The target is FlaI, a flagellar rod protein from Vibrio. Its binding site is a mostly helical, largely hydrophobic surface with some charged side chains alongside.

Target sequence: MITDSNVAAMNEIRDIDHQIKGILQTNDFNAEDIIELVDKRERILQNILNYIKENPSFAESDDWLSLVEQTKQIVTLMQSETMKIGSTLKKYRYGNKSVQQYKKFL

Starting minibinder, 79 residues: KKKKKKKKKGISGLTEEEIERRAKRIIKLIKKESNPEVRFKYLQQLLELVDDLNPVTKGEPLIPTMKLMVQHLIEMKNQ

Predicted structure:
Amino acid sequence: MITDSNVAAMNEIRDIDHQIKGILQTNDFNAEDIIELVDKRERILQNILNYIKENPSFAESDDWLSLVEQTKQIVTLMQSETMKIGSTLKKYRYGNKSVQQYKKFL
Amino acid sequence: KKKKKKKKKGISGLTEEEIERRAKRIIKLIKKESNPEVRFKYLQQLLELVDDLNPVTKGEPLIPTMKLMVQHLIEMKNQ
Repeated sequence: MITDSNVAAMNEIRDIDHQIKGILQTNDFNAEDIIELVDKRERILQNILNYIKENPSFAESDDWLSLVEQTKQIVTLMQSETMKIGSTLKKYRYGNKSVQQYKKFL
Repeated sequence: KKKKKKKKKGISGLTEEEIERRAKRIIKLIKKESNPEVRFKYLQQLLELVDDLNPVTKGEPLIPTMKLMVQHLIEMKNQ
């Protein structure tokens, strides 16, 4: 049985996840904004995990399983963004050195 | 006939206890690895291990996985 505090916690996490996904989809996101959201998310999740220790059947609930899927989706998006940054850094290390040297001689 | 979810084997043939133990070890490796390419390979391995867990049990290890991925993303953005 889900308590009122667990329902509020789940809704707060859904709002946090919506914000994280929105930030990740921008071209020039500030990773520090994601840190604040992830830290808040982790604190709320720790309370839910403590509830699961006392109430293991909650880990089988649709609410928890949906949250697990949301977490996986966000981690996958972060993985994809990290791969894009790695590829871009390789290109810009060669190009940035050339542009910086050119600007230096202007 | 009642199944204990933590003892169900995943696709890799490992028990969930073995997957969780390996995930904890990889987390320690990630935290001490300074080479970003190596750290990202560990993060990819961690995600593959956790994804092989039963949906009921995978949520707990996804939390530190997400945090470690965020920390790595920040380091990549700040380069």

All structures and binding outcomes here were computed by a prediction model, not measured in an assay. At the start, binder helix 3 made most of the contacts, while helix 2 lay against target residues between K72 and M83. Each step mutated the baseline, meaning the best binder up to that point.

## Step 1: L47->T

In silico, the L47->T variant's affinity fell far below the baseline's. This helix 2 leucine had rested against target K72 and V75. Threonine kept V75 and met target Q79 but lost K72, so a short, polar side chain probably covered this patch poorly.

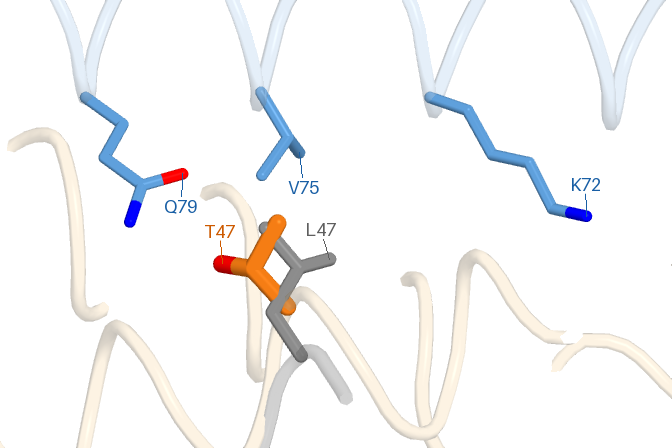
L47->T, with the old side chain in gray, the new one in orange, and target K72, V75 and Q79 in blue. Here and below, any dashes link polar atoms that lie close in one sampled model; the text goes by what most predictions agree on, which may be fewer bonds.

## Step 2: M66->I

After M66->I, the binder was predicted to hold the target far more loosely than the baseline did. From helix 3, methionine had reached in among target V38, R41, T71, I74, V75 and M78. The variant could not be placed reliably, so it is only an inference that a stiff, beta-branched side chain fitted this pocket badly.

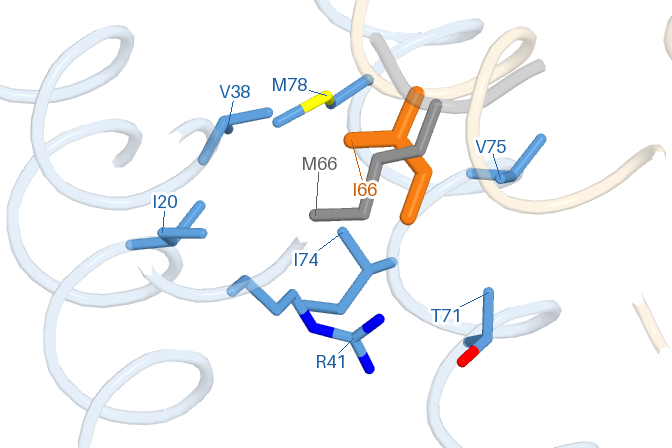
M66->I among target V38, R41, T71, I74, V75 and M78.

## Step 3: K77->E

The predicted affinity with K77->E trailed the baseline's by a wide margin. Lysine had hydrogen-bonded to the backbone of target F29 and leaned on target F29 and I85. The variant's binding geometry was uncertain, but glutamate reverses the charge and cannot donate that hydrogen bond, either of which could have mattered.

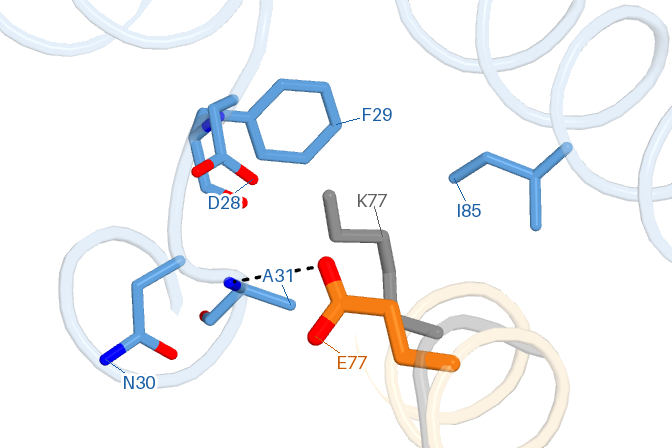
K77->E near target D28, F29 and I85.

## Step 4: M66->S

Computed affinity declined relative to the baseline with M66->S. Serine only grazed target V38, V75 and M78, where methionine had been well embedded. It likely left a greasy pocket underfilled, with a hydroxyl poorly suited to those surroundings.

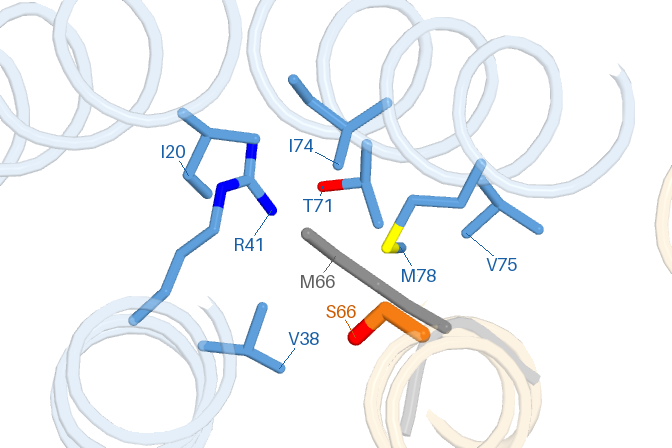
M66->S with target V38, V75 and M78.

## Step 5: M66->A

With M66->A, the modelled grip on the target was looser than the baseline's. Like serine, alanine hardly reached target V38, V75 and M78, which pointed to lost volume more than polarity. Both small residues cost less than isoleucine, suggesting that an ill-fitting shape was harder to tolerate than a gap.

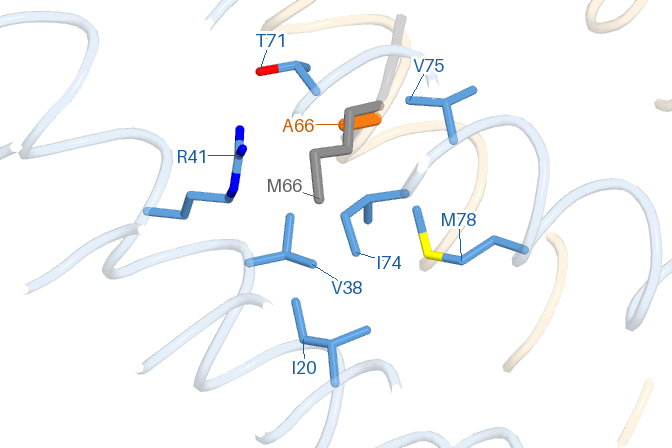
M66->A with target V38, V75 and M78.

## Step 6: G59->F

The affinity expected from G59->F lagged far behind the baseline's. Glycine, early in helix 3, had only brushed target W64 and V68, whereas phenylalanine pressed on both, plus target L45 and T71. In the binder's loop, P55 gained target L65 and V56 lost target E60. The added contacts did not explain the drop, though the rigid ring may have been awkward to accommodate.

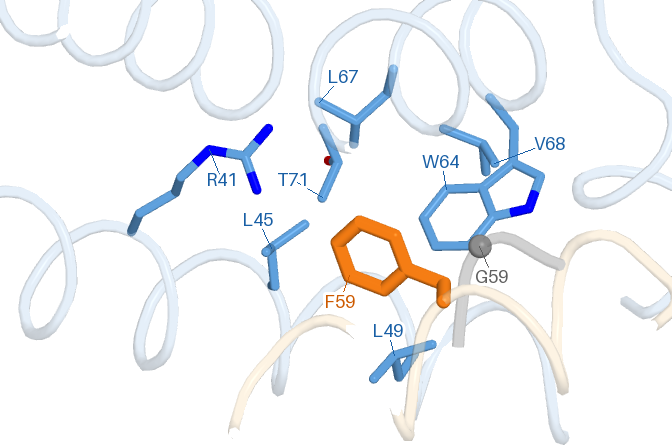
G59->F beside target L45, W64, V68 and T71.

## Step 7: K77->L

In silico, K77->L lowered affinity sharply from the baseline. Leucine still touched target F29 and I85 and added target A31, but the backbone hydrogen bond was gone. Binder L73 and M76 lost target E81 and I85, respectively, and gains elsewhere, including a salt bridge from binder E37 to target K90, did not compensate. Together with glutamate, this suggested that lysine's amino group mattered.

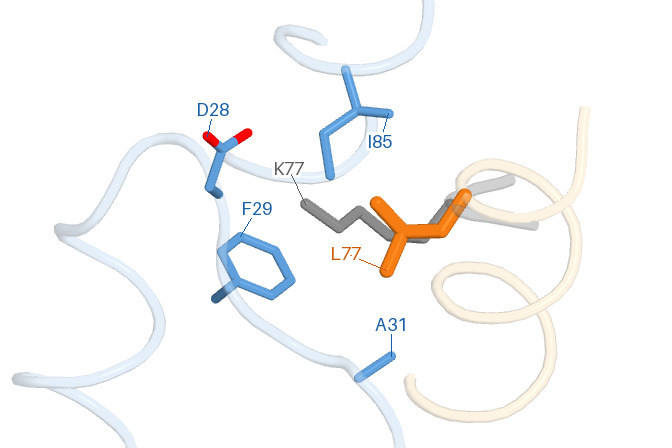
K77->L near target F29, A31 and I85.

## Step 8: P55->F

After P55->F, the binder was predicted to hold on much more weakly than the baseline. The loop proline had lightly touched target L65 and V68, and phenylalanine found no lasting contact. Binder V56 also lost target E60, and binder K58 lost target V68. Proline's restricted backbone may have held those neighbours in place.

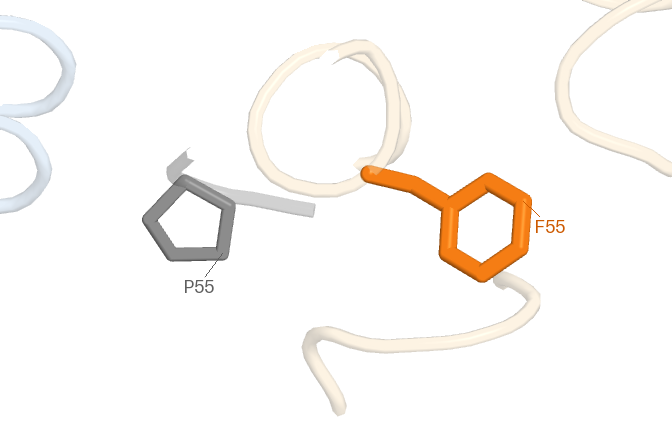
P55->F, with the old binder laid onto the new pose and no target residue close enough to draw.

## Step 9: L47->F

The predicted affinity conferred by L47->F exceeded the baseline's, and the mutation was carried forward. Phenylalanine kept leucine's partners, target K72 and V75, while binder D51 gained packing against target K72 and binder K67 against target E42. Given the threonine result, this patch seemed to reward a broad hydrophobic face over the valine and the lysine's aliphatic stem.

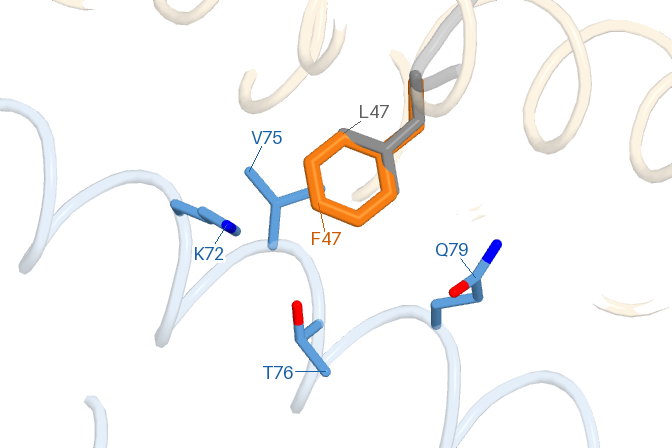
L47->F with target K72, V75, T76 and Q79.

## Step 10: M76->Y

Modelled affinity dropped far below the new baseline with M76->Y. Methionine had contacted target I85, and tyrosine extended that to target T82 and G86, while binder K67 lost its packing on target E42. The contacts gave no clear reason for so large a loss, although a bulky ring might have disturbed this end of the helix.

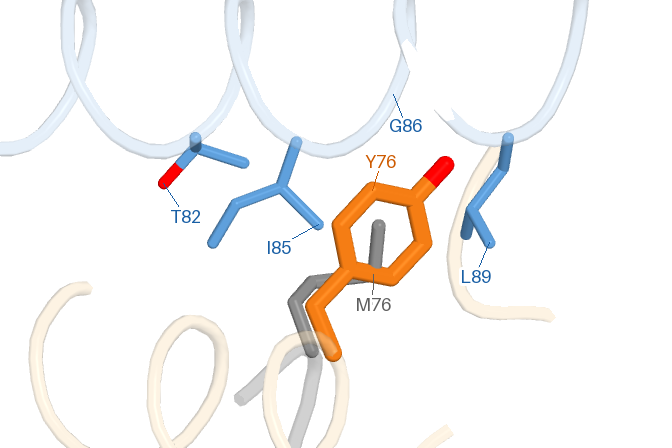
M76->Y beside target T82, I85, G86 and L89.

## Step 11: G59->M

After G59->M, the binder was predicted to hold the target more tightly than the baseline did, so M59 was kept alongside F47. Where glycine had scarcely met the target, methionine nestled against target L45, W64, L67, V68 and T71. That apparently outweighed losses elsewhere, including a salt bridge from binder K77 to target D28. A flexible chain could probably follow this hydrophobic recess in a way that phenylalanine could not.

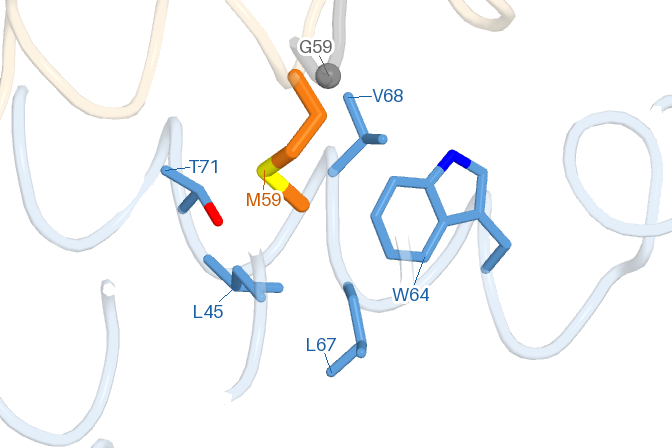
G59->M among target L45, W64, L67, V68 and T71.

## Step 12: H72->R

The computed affinity with H72->R fell well short of the baseline's, a large loss. Histidine and arginine each only skimmed target T82, though binder F47 lost its contact with target K72. The local contacts left this result unexplained.

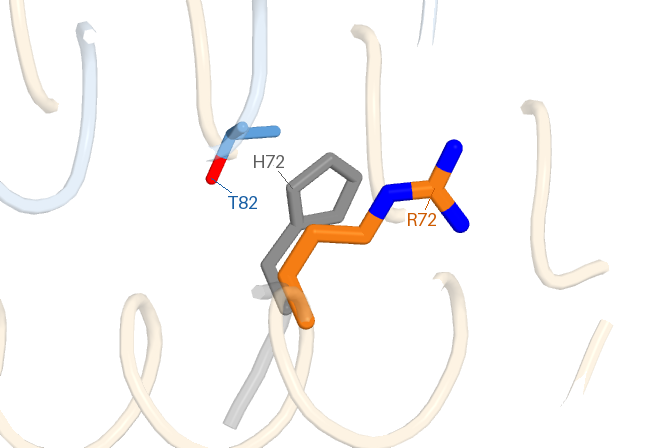
H72->R next to target T82.

## Step 13: L73->K

In silico, the L73->K variant bound more weakly than the baseline. Leucine had sat among target F29, M78, E81 and T82, and lysine gave these up for target L24. Helix 2 contacts shifted too, with binder F40 losing target T82 and binder F47 losing target T76. A charge was probably unwelcome between the target's phenylalanine and methionine, even with a glutamate nearby.

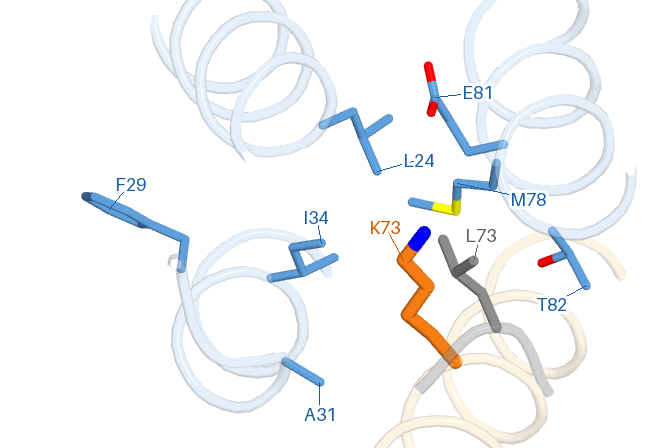
L73->K with target L24, F29, M78, E81 and T82.

## Step 14: V70->L

With V70->L, the modelled grip was tighter than the baseline's, and L70 was carried forward with F47 and M59. In the baseline, valine had touched target I34, V38 and M78. Leucine kept these and reached target I35, a contact valine had made in the starting design. Its extra carbon likely filled the patch better, and leucine also generally favors helices more than valine does.

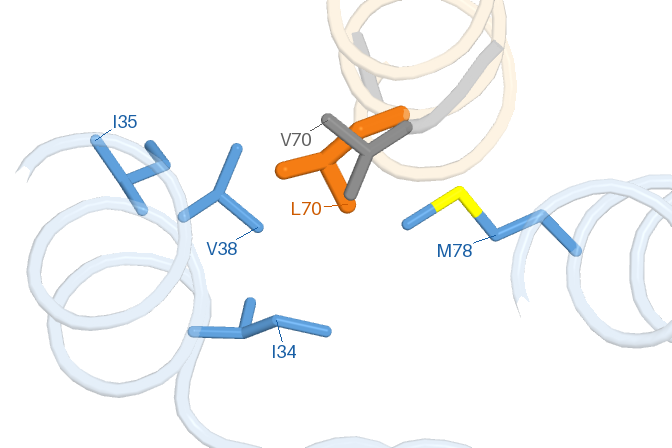
V70->L against target I34, I35, V38 and M78.

## Step 15: N35->D

The predicted affinity with N35->D roughly equalled the baseline's, and the mutation was not kept. Neither residue made a stable target contact from this loop. A salt bridge appeared between binder K67 and target D39, with no evident benefit.

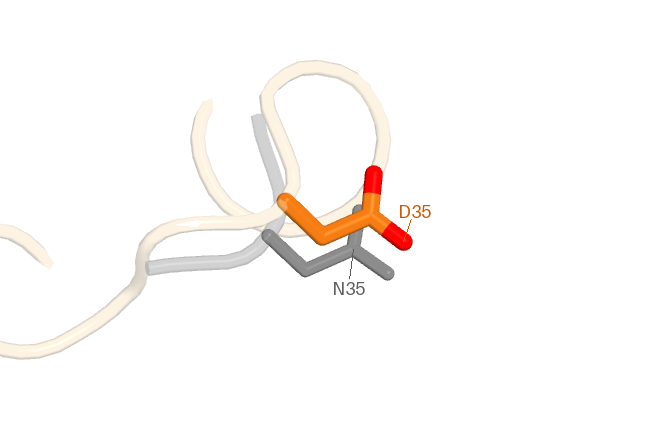
N35->D, with no target residue close enough to draw.

## Step 16: M76->L

Computed affinity for M76->L was on par with the baseline, so methionine stayed. Leucine preserved the contact with target I85, while binder L73 lost target M78 and binder K67 paired with target D39. An aliphatic side chain of similar size seemed sufficient where tyrosine had fared badly.

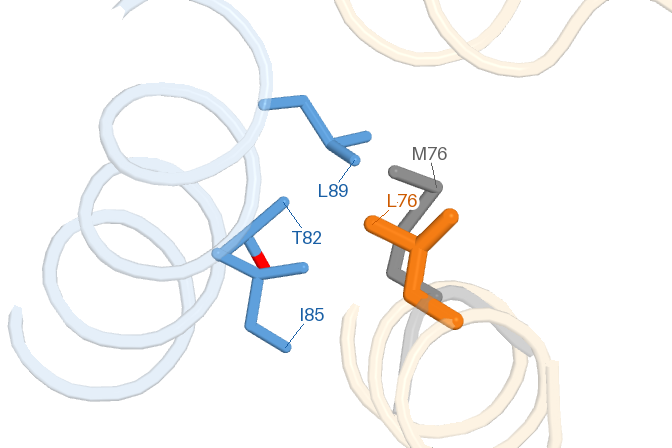
M76->L beside target T82, I85 and L89.

## Step 17: M69->F

After M69->F, the binder was expected to hold on about as tightly as the baseline, which stayed unchanged. Phenylalanine retained methionine's contacts with target M78 and Q79 and added target V75. However, binder F47 lost target T76, and binder K77 lost a backbone hydrogen bond, by then made to target N27. These changes may have cancelled out.

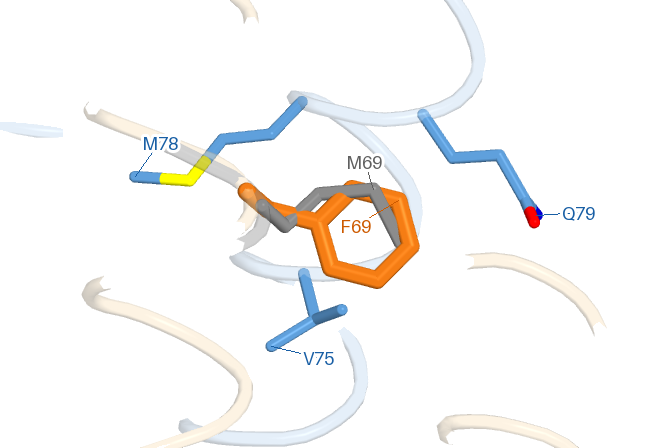
M69->F with target V75, M78 and Q79.

## Step 18: L62->K

The affinity predicted for L62->K trailed the baseline's by a long way. Leucine had lain against target T71 and K72, whereas lysine touched target V68, which binder K58 lost. Besides giving up hydrophobic packing, the mutation put a positive charge near target K72, plausibly causing repulsion.

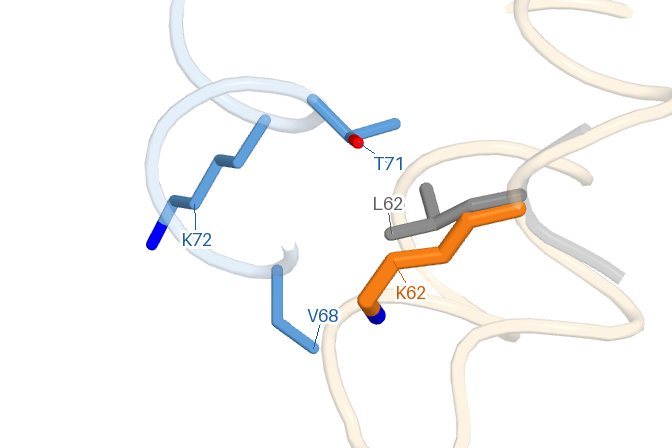
L62->K near target V68, T71 and K72.

## Step 19: Q79->N

In silico, Q79->N left affinity about level with the baseline, and it was not adopted. The binder's terminal residue had no persistent target contact before or after, so shortening its amide side chain probably mattered little. The salt bridge from binder K67 to target D39 appeared again without a clear gain.

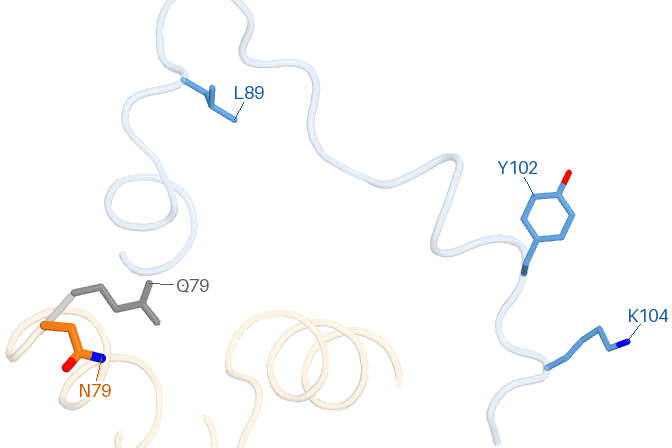
Q79->N with target L89, Y102 and K104.

## The resulting design

The best design combined L47->F/G59->M/V70->L. It was predicted to bind far better than the starting binder, and its interface was modelled with confidence.

Final sequence: KKKKKKKKKGISGLTEEEIERRAKRIIKLIKKESNPEVRFKYLQQLFELVDDLNPVTKMEPLIPTMKLMLQHLIEMKNQ

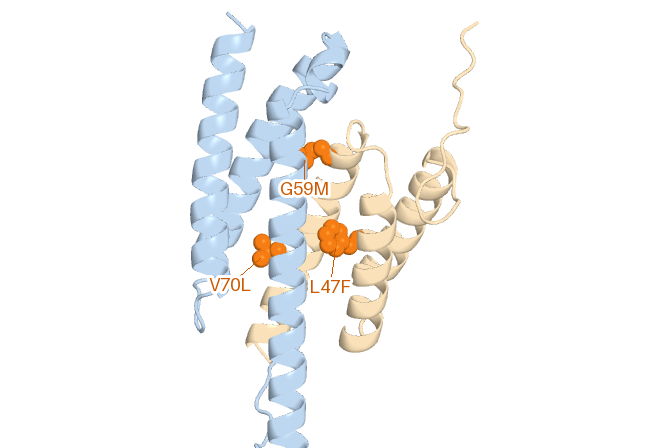
The final complex, with the target in pale blue, the binder in pale orange, and the side chains from L47->F/G59->M/V70->L as orange spheres.

Against this target, the predictions favor a well-fitted hydrophobic stripe along binder helix 3. That means flexible methionines at 59 and 66, in the pockets around target W64 and V38, and leucines at 62, 70 and 73. On helix 2 they favor phenylalanine at 47, over target K72 and V75. They also favor keeping binder K77, which can hydrogen-bond to the target's loop backbone, and binder P55, probably for loop shape. Binder F40, I63 and I74 contributed packing, and binder D51 and K67 formed salt bridges with target K72 and E42, but none of these was tested by mutation.

The binder tolerated phenylalanine at 69, leucine at 76 and conservative swaps at 35 and 79. The predictions argue against threonine at 47, phenylalanine at 55 or 59, small or beta-branched residues at 66, tyrosine at 76, glutamate or leucine at 77, and new positive charges at 62, 72 or 73. Overall, they favor side chains shaped to each pocket, since touching more of the target was not enough by itself.